# Replacements in a minibinder against Pandoravirus dihydroneopterin aldolase

The surface this binder covers on Pandoravirus dihydroneopterin aldolase has three parts: a β-strand near the C-terminus, a neighbouring helix with charged side chains, and loops bearing hydrophobic residues.

Target sequence: MTGQLTVGFQDLVVDCIIGINPSERTTPQPLLIDVRVTMRPAARRATPAPLSGASRHHGQQEEEKSIEKEDDTKSGIIANYSDLAACCRTLALDGQCGLLETLARRMGDKILGDYAPDAVTVYVRLRKPRALRDAVATVEYTATA

Starting binder, 75 residues: MKLSRSDRSRFMAIIDAARKLDRGEELSEADIRSIYAAWERARELLKENPTVTLEVPLEDDGRGVTMTRRYERLQ

This is the structural model for those sequences.
Amino acid sequence: MTGQLTVGFQDLVVDCIIGINPSERTTPQPLLIDVRVTMRPAARRATPAPLSGASRHHGQQEEEKSIEKEDDTKSGIIANYSDLAACCRTLALDGQCGLLETLARRMGDKILGDYAPDAVTVYVRLRKPRALRDAVATVEYTATA
Amino acid sequence: MKLSRSDRSRFMAIIDAARKLDRGEELSEADIRSIYAAWERARELLKENPTVTLEVPLEDDGRGVTMTRRYERLQ
Repeated sequence: MTGQLTVGFQDLVVDCIIGINPSERTTPQPLLIDVRVTMRPAARRATPAPLSGASRHHGQQEEEKSIEKEDDTKSGIIANYSDLAACCRTLALDGQCGLLETLARRMGDKILGDYAPDAVTVYVRLRKPRALRDAVATVEYTATA
Repeated sequence: MKLSRSDRSRFMAIIDAARKLDRGEELSEADIRSIYAAWERARELLKENPTVTLEVPLEDDGRGVTMTRRYERLQ
């Protein structure tokens, strides 16, 4: 038990353009997507700003960091599998990538960015079950923020 | 299974192509031929091994990035 939250999904299937073969550029094929995102522990995410002493809150400093007033309530949005799956589906459909590596990196980096600073690690696995006539091609991407 | 130096070098063509596409560059005919050669070599290796794995060198950006490519034989 690590105290970290891990959220994700397995076996999402997207019919998309992926691959460099000429036939692959015009005919969608199934792509299997697995994702895991590791988030910081909730206690660290809820820590209020140290300068939240009442004096600054009274100042009309344009609340230079009004973000502090909403950090705990909004920045605490937890990644959920439906949003992650939708993000990956969109990237796969829009990307029309030639190589799995390109798409996997785009997915992982997008997720780390969308859920910063709470997302710590992302894992993306892409599988092309029809890549080789008698073999499955798999790419796995892991990144730490 | 461990890949020879020659095979690792051949499979690096796939990684190099992915980096080119990341930069918005197009693949040349030579790039594509090298990728096909790597794929054919993977098929040969799969005749003797149920899996073939290639580890992608880490990007030097301090983020702890890893990427691997694997081929697994069906049946």

In the starting model, the binder's second strand pairs with the target's backbone from V136 to T144. Its first helix lies against the target's L99 and E101, and its second helix meets the target's I20, N21 and L132.

All structures and binding effects here come from computer modelling, not from experiment. Each round makes one replacement in the parent, meaning the best design so far, and is compared with that parent.

## Round 1: G to P at position 64

The predicted effect is strongly positive. In the binder's second strand, both glycine and proline only graze the target's T142, A143 and T144. Elsewhere, the binder's A18 gains a backbone hydrogen bond to target T102, I35 reaches target L99, and D60 replaces E59 as a salt-bridge partner of target R105. Proline restricts the backbone, so it may hold this end of the strand in a shape suited to pairing. P64 is carried forward.

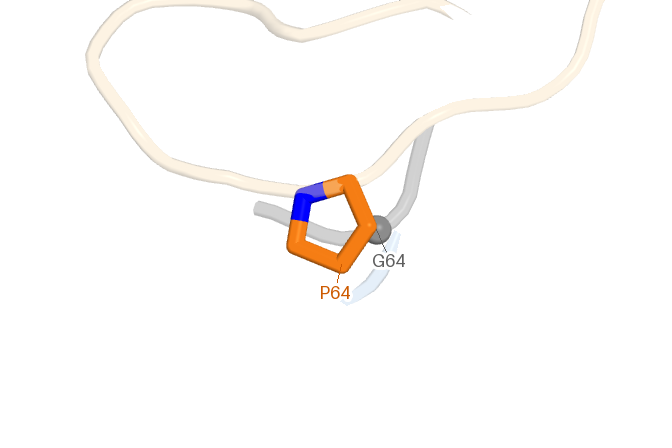
G to P at position 64, with no target residue near enough to draw; close-ups show the old side chain in gray, the new one in orange and target residues in blue. Dashes in these pictures mark polar contacts in a single prediction; the description keeps to bonds found in a majority of the models.

## Round 2: Y to S at position 71

Predicted affinity is much lower. Tyrosine reaches from the binder's second strand to rest against the target's L132 and A137, whereas serine merely brushes V136. The binder's first helix also loses contacts with target L99, E101 and T102. The ring probably supplies hydrophobic cover that a small polar side chain cannot, and Y71 stays.

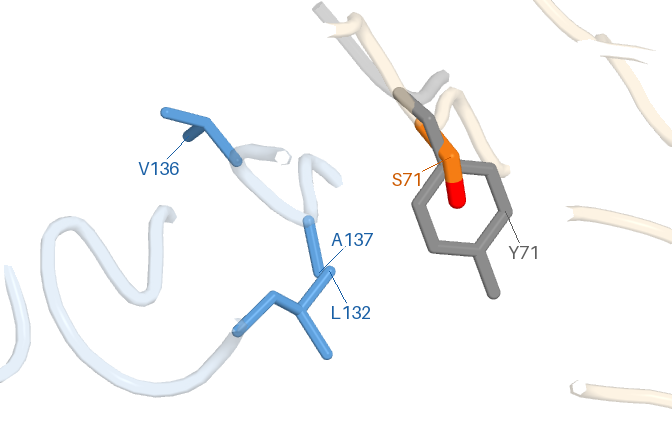
Y to S at position 71, with target L132, V136 and A137.

## Round 3: T to E at position 66

This replacement is predicted to be deleterious. The backbone hydrogen bond to target T142 survives, but the binder's D22 loses its salt bridge with target R105, and contacts with target L99 and A145 disappear. Threonine branches at the β-carbon and favors strands more than glutamate does, which may explain the difference. The parent keeps T66.

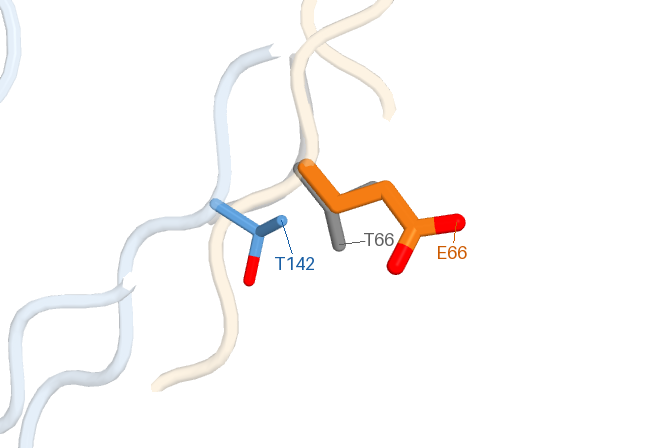
T to E at position 66, beside target T142.

## Round 4: A to R at position 17

The modelled interface deteriorates. Alanine, in the binder's first helix, lightly touches target L99, while arginine finds no lasting partner. The binder sits differently, with A18 leaving target E101 and T102, and L21 moving from target L99 to I20. A long side chain may be hard to accommodate without displacing the helix, and the replacement is dropped.

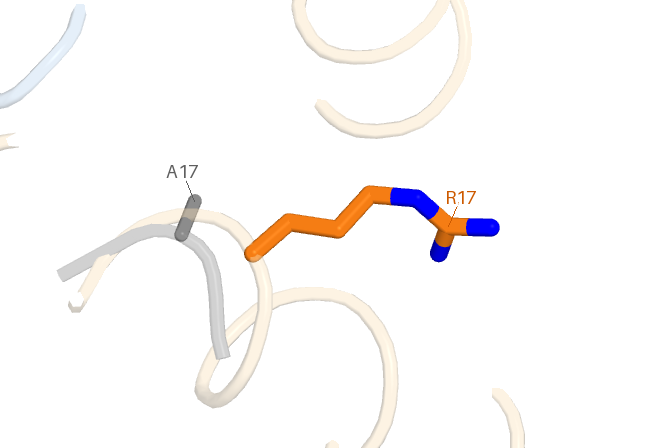
A to R at position 17, with the old binder laid onto the new pose and no target residue near enough to draw.

## Round 5: R to Y at position 69

Tyrosine here is predicted to be harmful. The binder's arginine, in the second strand, forms a salt bridge with target E101 and lies against V139. Tyrosine touches both and hydrogen-bonds to E101, but it has no positive charge. The charge pairing thus seems to be worth more than a neutral hydrogen bond and added packing. R69 is retained.

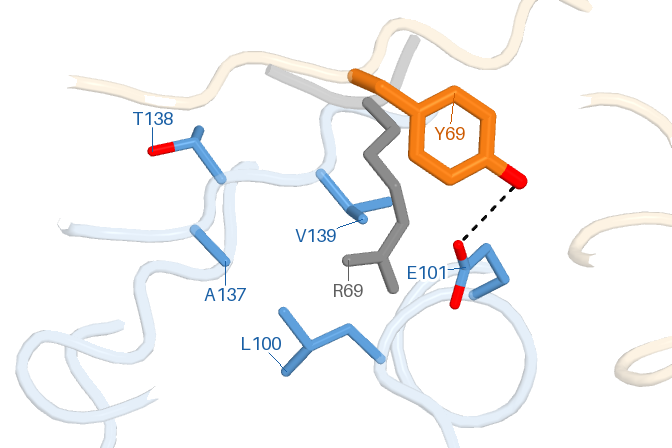
R to Y at position 69, among target L100, E101, A137, T138 and V139.

## Round 6: R to S at position 73

The replacement is predicted to be neutral. Near the end of the binder's second strand, either residue only skims the target's D134 and A135, so the arginine apparently contributes little despite the nearby acid. Contacts along the binder's first helix rearrange without a net effect, and the parent is unchanged.

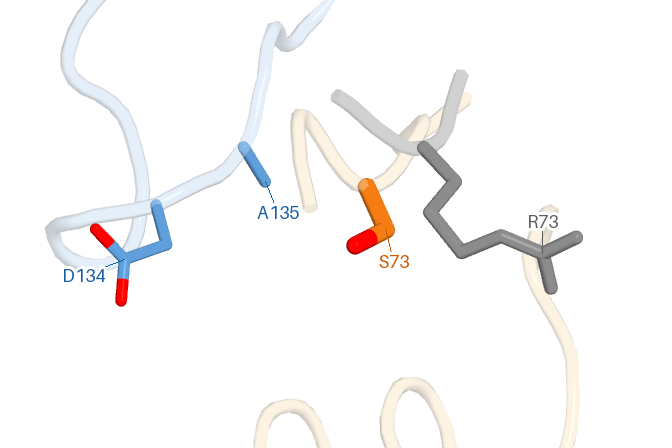
R to S at position 73, near target D134 and A135.

## Round 7: W to H at position 39

Predicted affinity is higher. Tryptophan in the binder's second helix contacts the target's I20 and L132, and histidine keeps only L132. The binder's D22 now lies against target R105, although A18 and Y36 give up some contacts. The contacts alone do not account for the gain, but a smaller side chain may let the helices settle more comfortably. H39 joins the parent.

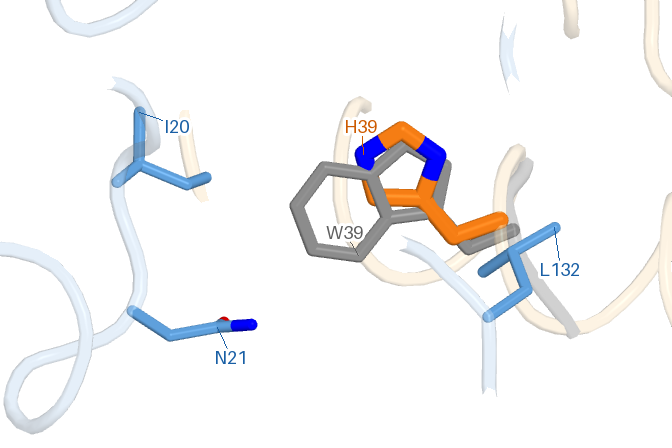
W to H at position 39, with target I20, N21 and L132.

## Round 8: I to K at position 14

The predicted effect is negative. Isoleucine in the binder's first helix sits at the fringe of target L99 and E101, while lysine contacts target I20 in a changed pose. The binder's L21 leaves target L99, and D22 loses its salt bridge with target R105. A long, charged side chain may fit poorly in these partly hydrophobic surroundings. I14 stays.

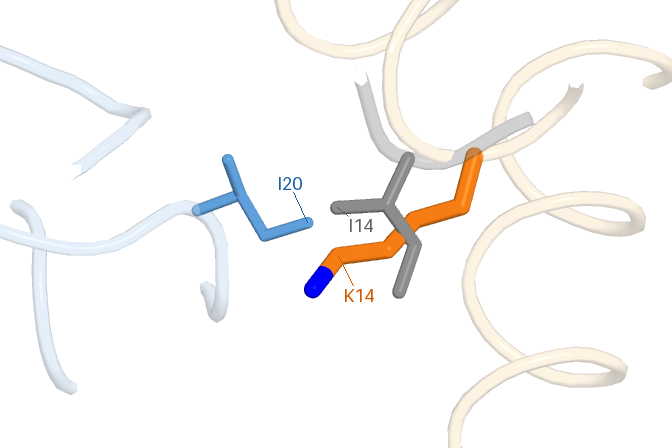
I to K at position 14, with target I20 and the old binder laid onto the new pose.

## Round 9: H to V at position 39

Valine is predicted to be harmless, with no clear gain. It has only a slight contact with target L132, where histidine rests more fully. Since two quite different smaller residues do about equally well, the benefit in round 7 probably comes from removing tryptophan's bulk, with little owed to histidine's particular chemistry. The parent keeps H39.

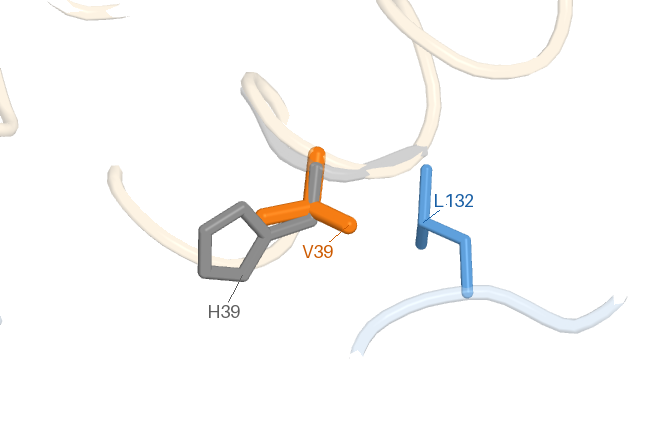
H to V at position 39, beside target L132.

## Round 10: T to V at position 68

Predicted affinity is essentially unchanged. This binder strand residue keeps its backbone hydrogen bond to target E140, and no other contacts change. Valine shares threonine's branched shape, so the hydroxyl appears dispensable here. With no gain, T68 remains.

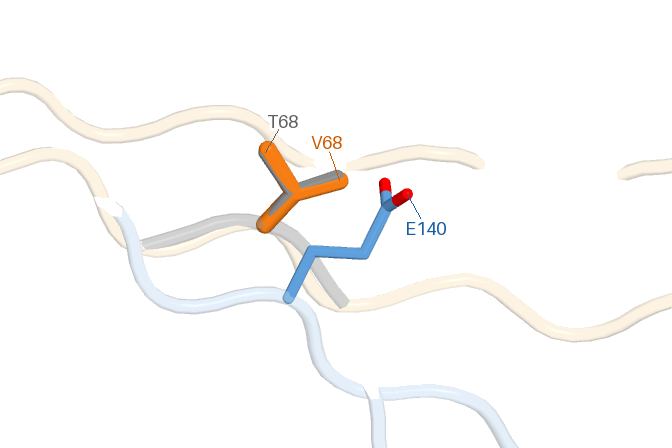
T to V at position 68, beside target E140.

## Round 11: L to R at position 21

This replacement is predicted to be strongly deleterious. Leucine in the binder's first helix makes a hydrophobic contact with target L99. Arginine instead ends up against the target's R25, bringing two positive charges together. In the altered pose, the binder's D22 loses target R105 and Y36 loses target I20. Lost packing and charge repulsion probably both contribute, and L21 is kept.

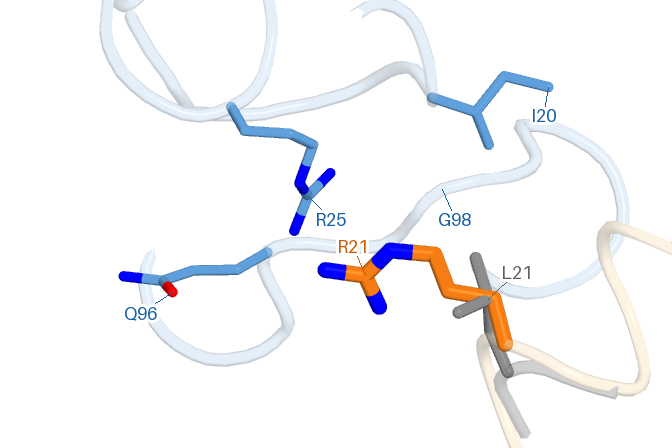
L to R at position 21, with target I20, R25, Q96 and G98 and the old binder laid onto the new pose.

## Round 12: E to Q at position 72

The modelled interface holds steady. Both residues link the binder's second strand to target V136 through a backbone hydrogen bond, and nothing shifts elsewhere. The negative charge seems unnecessary, but removing it brings no advantage, so E72 stays.

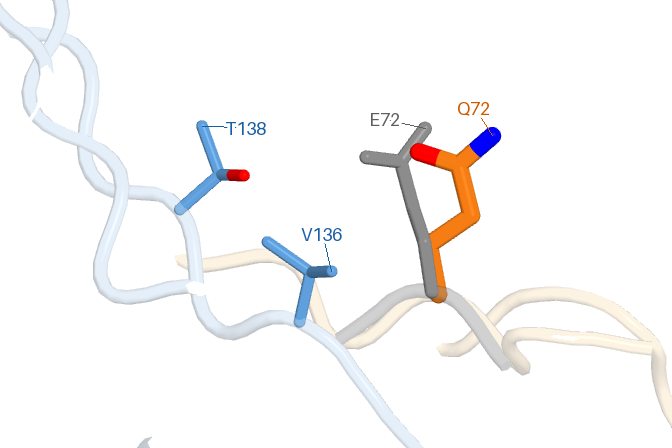
E to Q at position 72, with target V136 and T138.

## Round 13: E to W at position 72

Tryptophan is predicted to be harmful. It preserves the backbone bond and adds side-chain contact with target V136, while the binder's R43 gains a salt bridge with target D134. These additions do not explain the decline. Given that glutamine is tolerated, the trouble is more likely the bulky ring than the lost charge. The replacement is discarded.

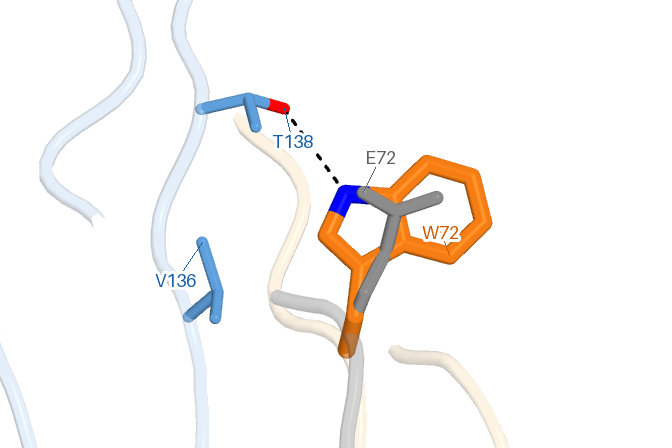
E to W at position 72, with target V136 and T138.

## Round 14: I to P at position 14

The predicted effect is neutral. Like isoleucine, proline only grazes the target's L99 and E101. The binder's I15 gains contact with target E101 as L21 loses contact with target L99. Proline usually disrupts helices, so this tolerance may not hold in a real protein, but it suggests that lysine's length or charge was the problem in round 8. I14 is retained.

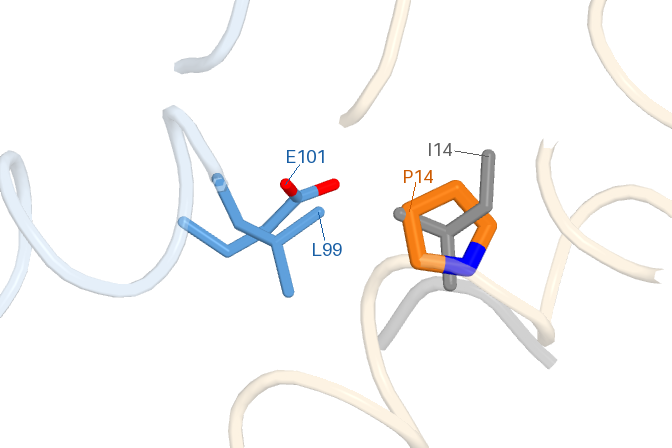
I to P at position 14, near target L99 and E101.

## Round 15: L to M at position 58

Methionine is predicted to be beneficial. Neither it nor leucine makes a consistent target contact from this position in the binder's first strand. The one new contact is between the binder's P64 and target T144. The effect is presumably indirect, perhaps through the flexible methionine adjusting how the binder's strands sit. M58 is carried forward.

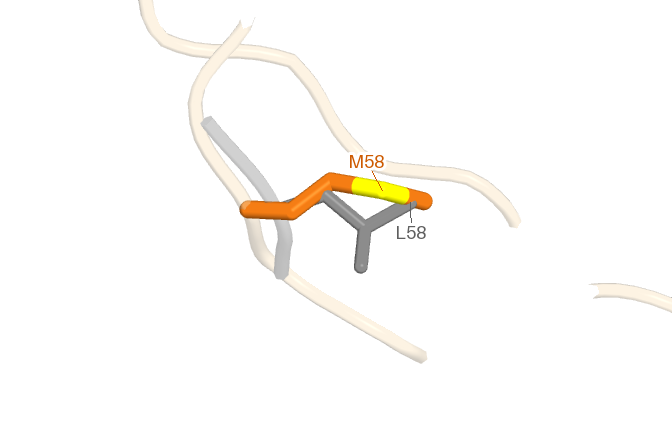
L to M at position 58, with no target residue near enough to draw.

## Round 16: V to I at position 65

Predicted affinity stays about level. Both side chains extend from the binder's second strand onto the target's Y141 and A143, though the binder's R63 loses touch with target A145. Either branched hydrophobic residue seems adequate, and the parent keeps V65.

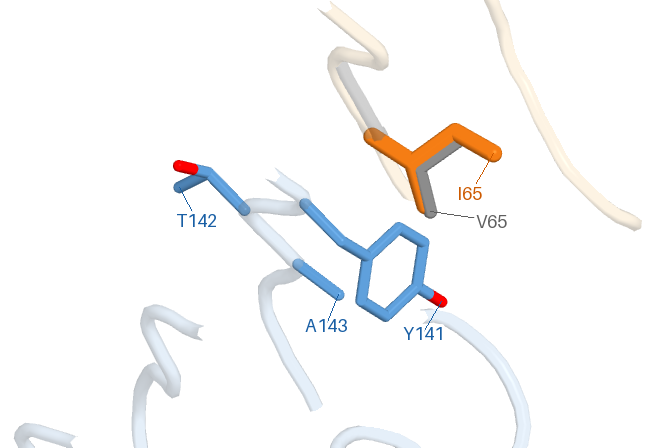
V to I at position 65, with target Y141, T142 and A143.

## Round 17: A to W at position 17

The modelled interface deteriorates sharply. Despite its size, tryptophan touches target L99 as lightly as alanine does. The binder's D22 gains a salt bridge with target R106 but stops resting against R105, and P64 loses its packing with target T144. These shifts hardly explain so large a drop, though together with round 4 the result suggests that this helix position needs a small residue. A17 stays.

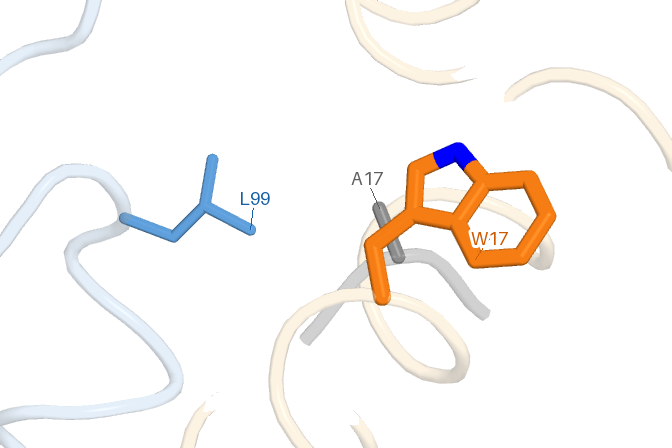
A to W at position 17, beside target L99.

## The best design and what the target wants

The best design is the one from round 15, carrying G to P at position 64, W to H at position 39 and L to M at position 58. Its predicted affinity is much higher than the starting binder's, and its interface is modelled with confidence.

Final sequence: MKLSRSDRSRFMAIIDAARKLDRGEELSEADIRSIYAAHERARELLKENPTVTLEVPMEDDGRPVTMTRRYERLQ

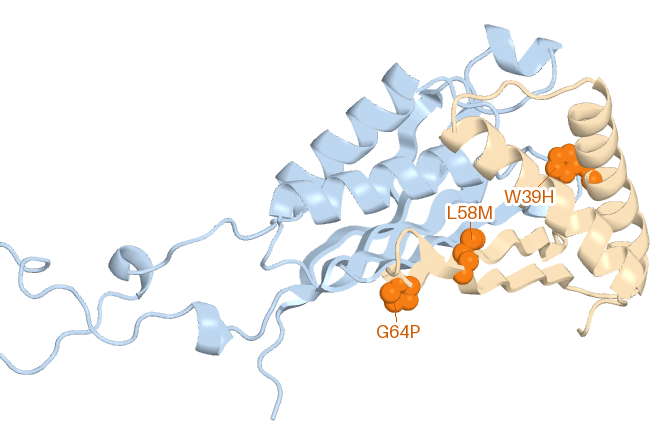
The whole final complex, with the target in pale blue, the binder in pale orange and the side chains that differ from the start as orange spheres.

The predictions favor a binder that pairs a strand with the target's backbone, here through binder positions 64, 66, 68, 70, 72 and 74. Proline suits position 64, threonine suits 66, and threonine or valine suits 68. At 72, glutamate and glutamine both serve.

Beside that strand, the models favor an aromatic residue at binder position 71 against target L132 and A137, a positive charge at 69 for target E101, and a branched hydrophobic residue at 65 against target Y141 and A143. The final model also has salt bridges from binder D22 and D60 to target R105, R63 to target D109, and R70 to target E140, although none of these binder residues is varied directly.

In the binder's helices, the predictions favor leucine at 21 near target L99, a small residue at 17, and something smaller than tryptophan at 39. Away from the interface, methionine is preferred to leucine at 58. They argue against bulk at 17 and 72, positive charge at 14 and 21, glutamate at 66, and giving up the ring at 71 or the charge at 69.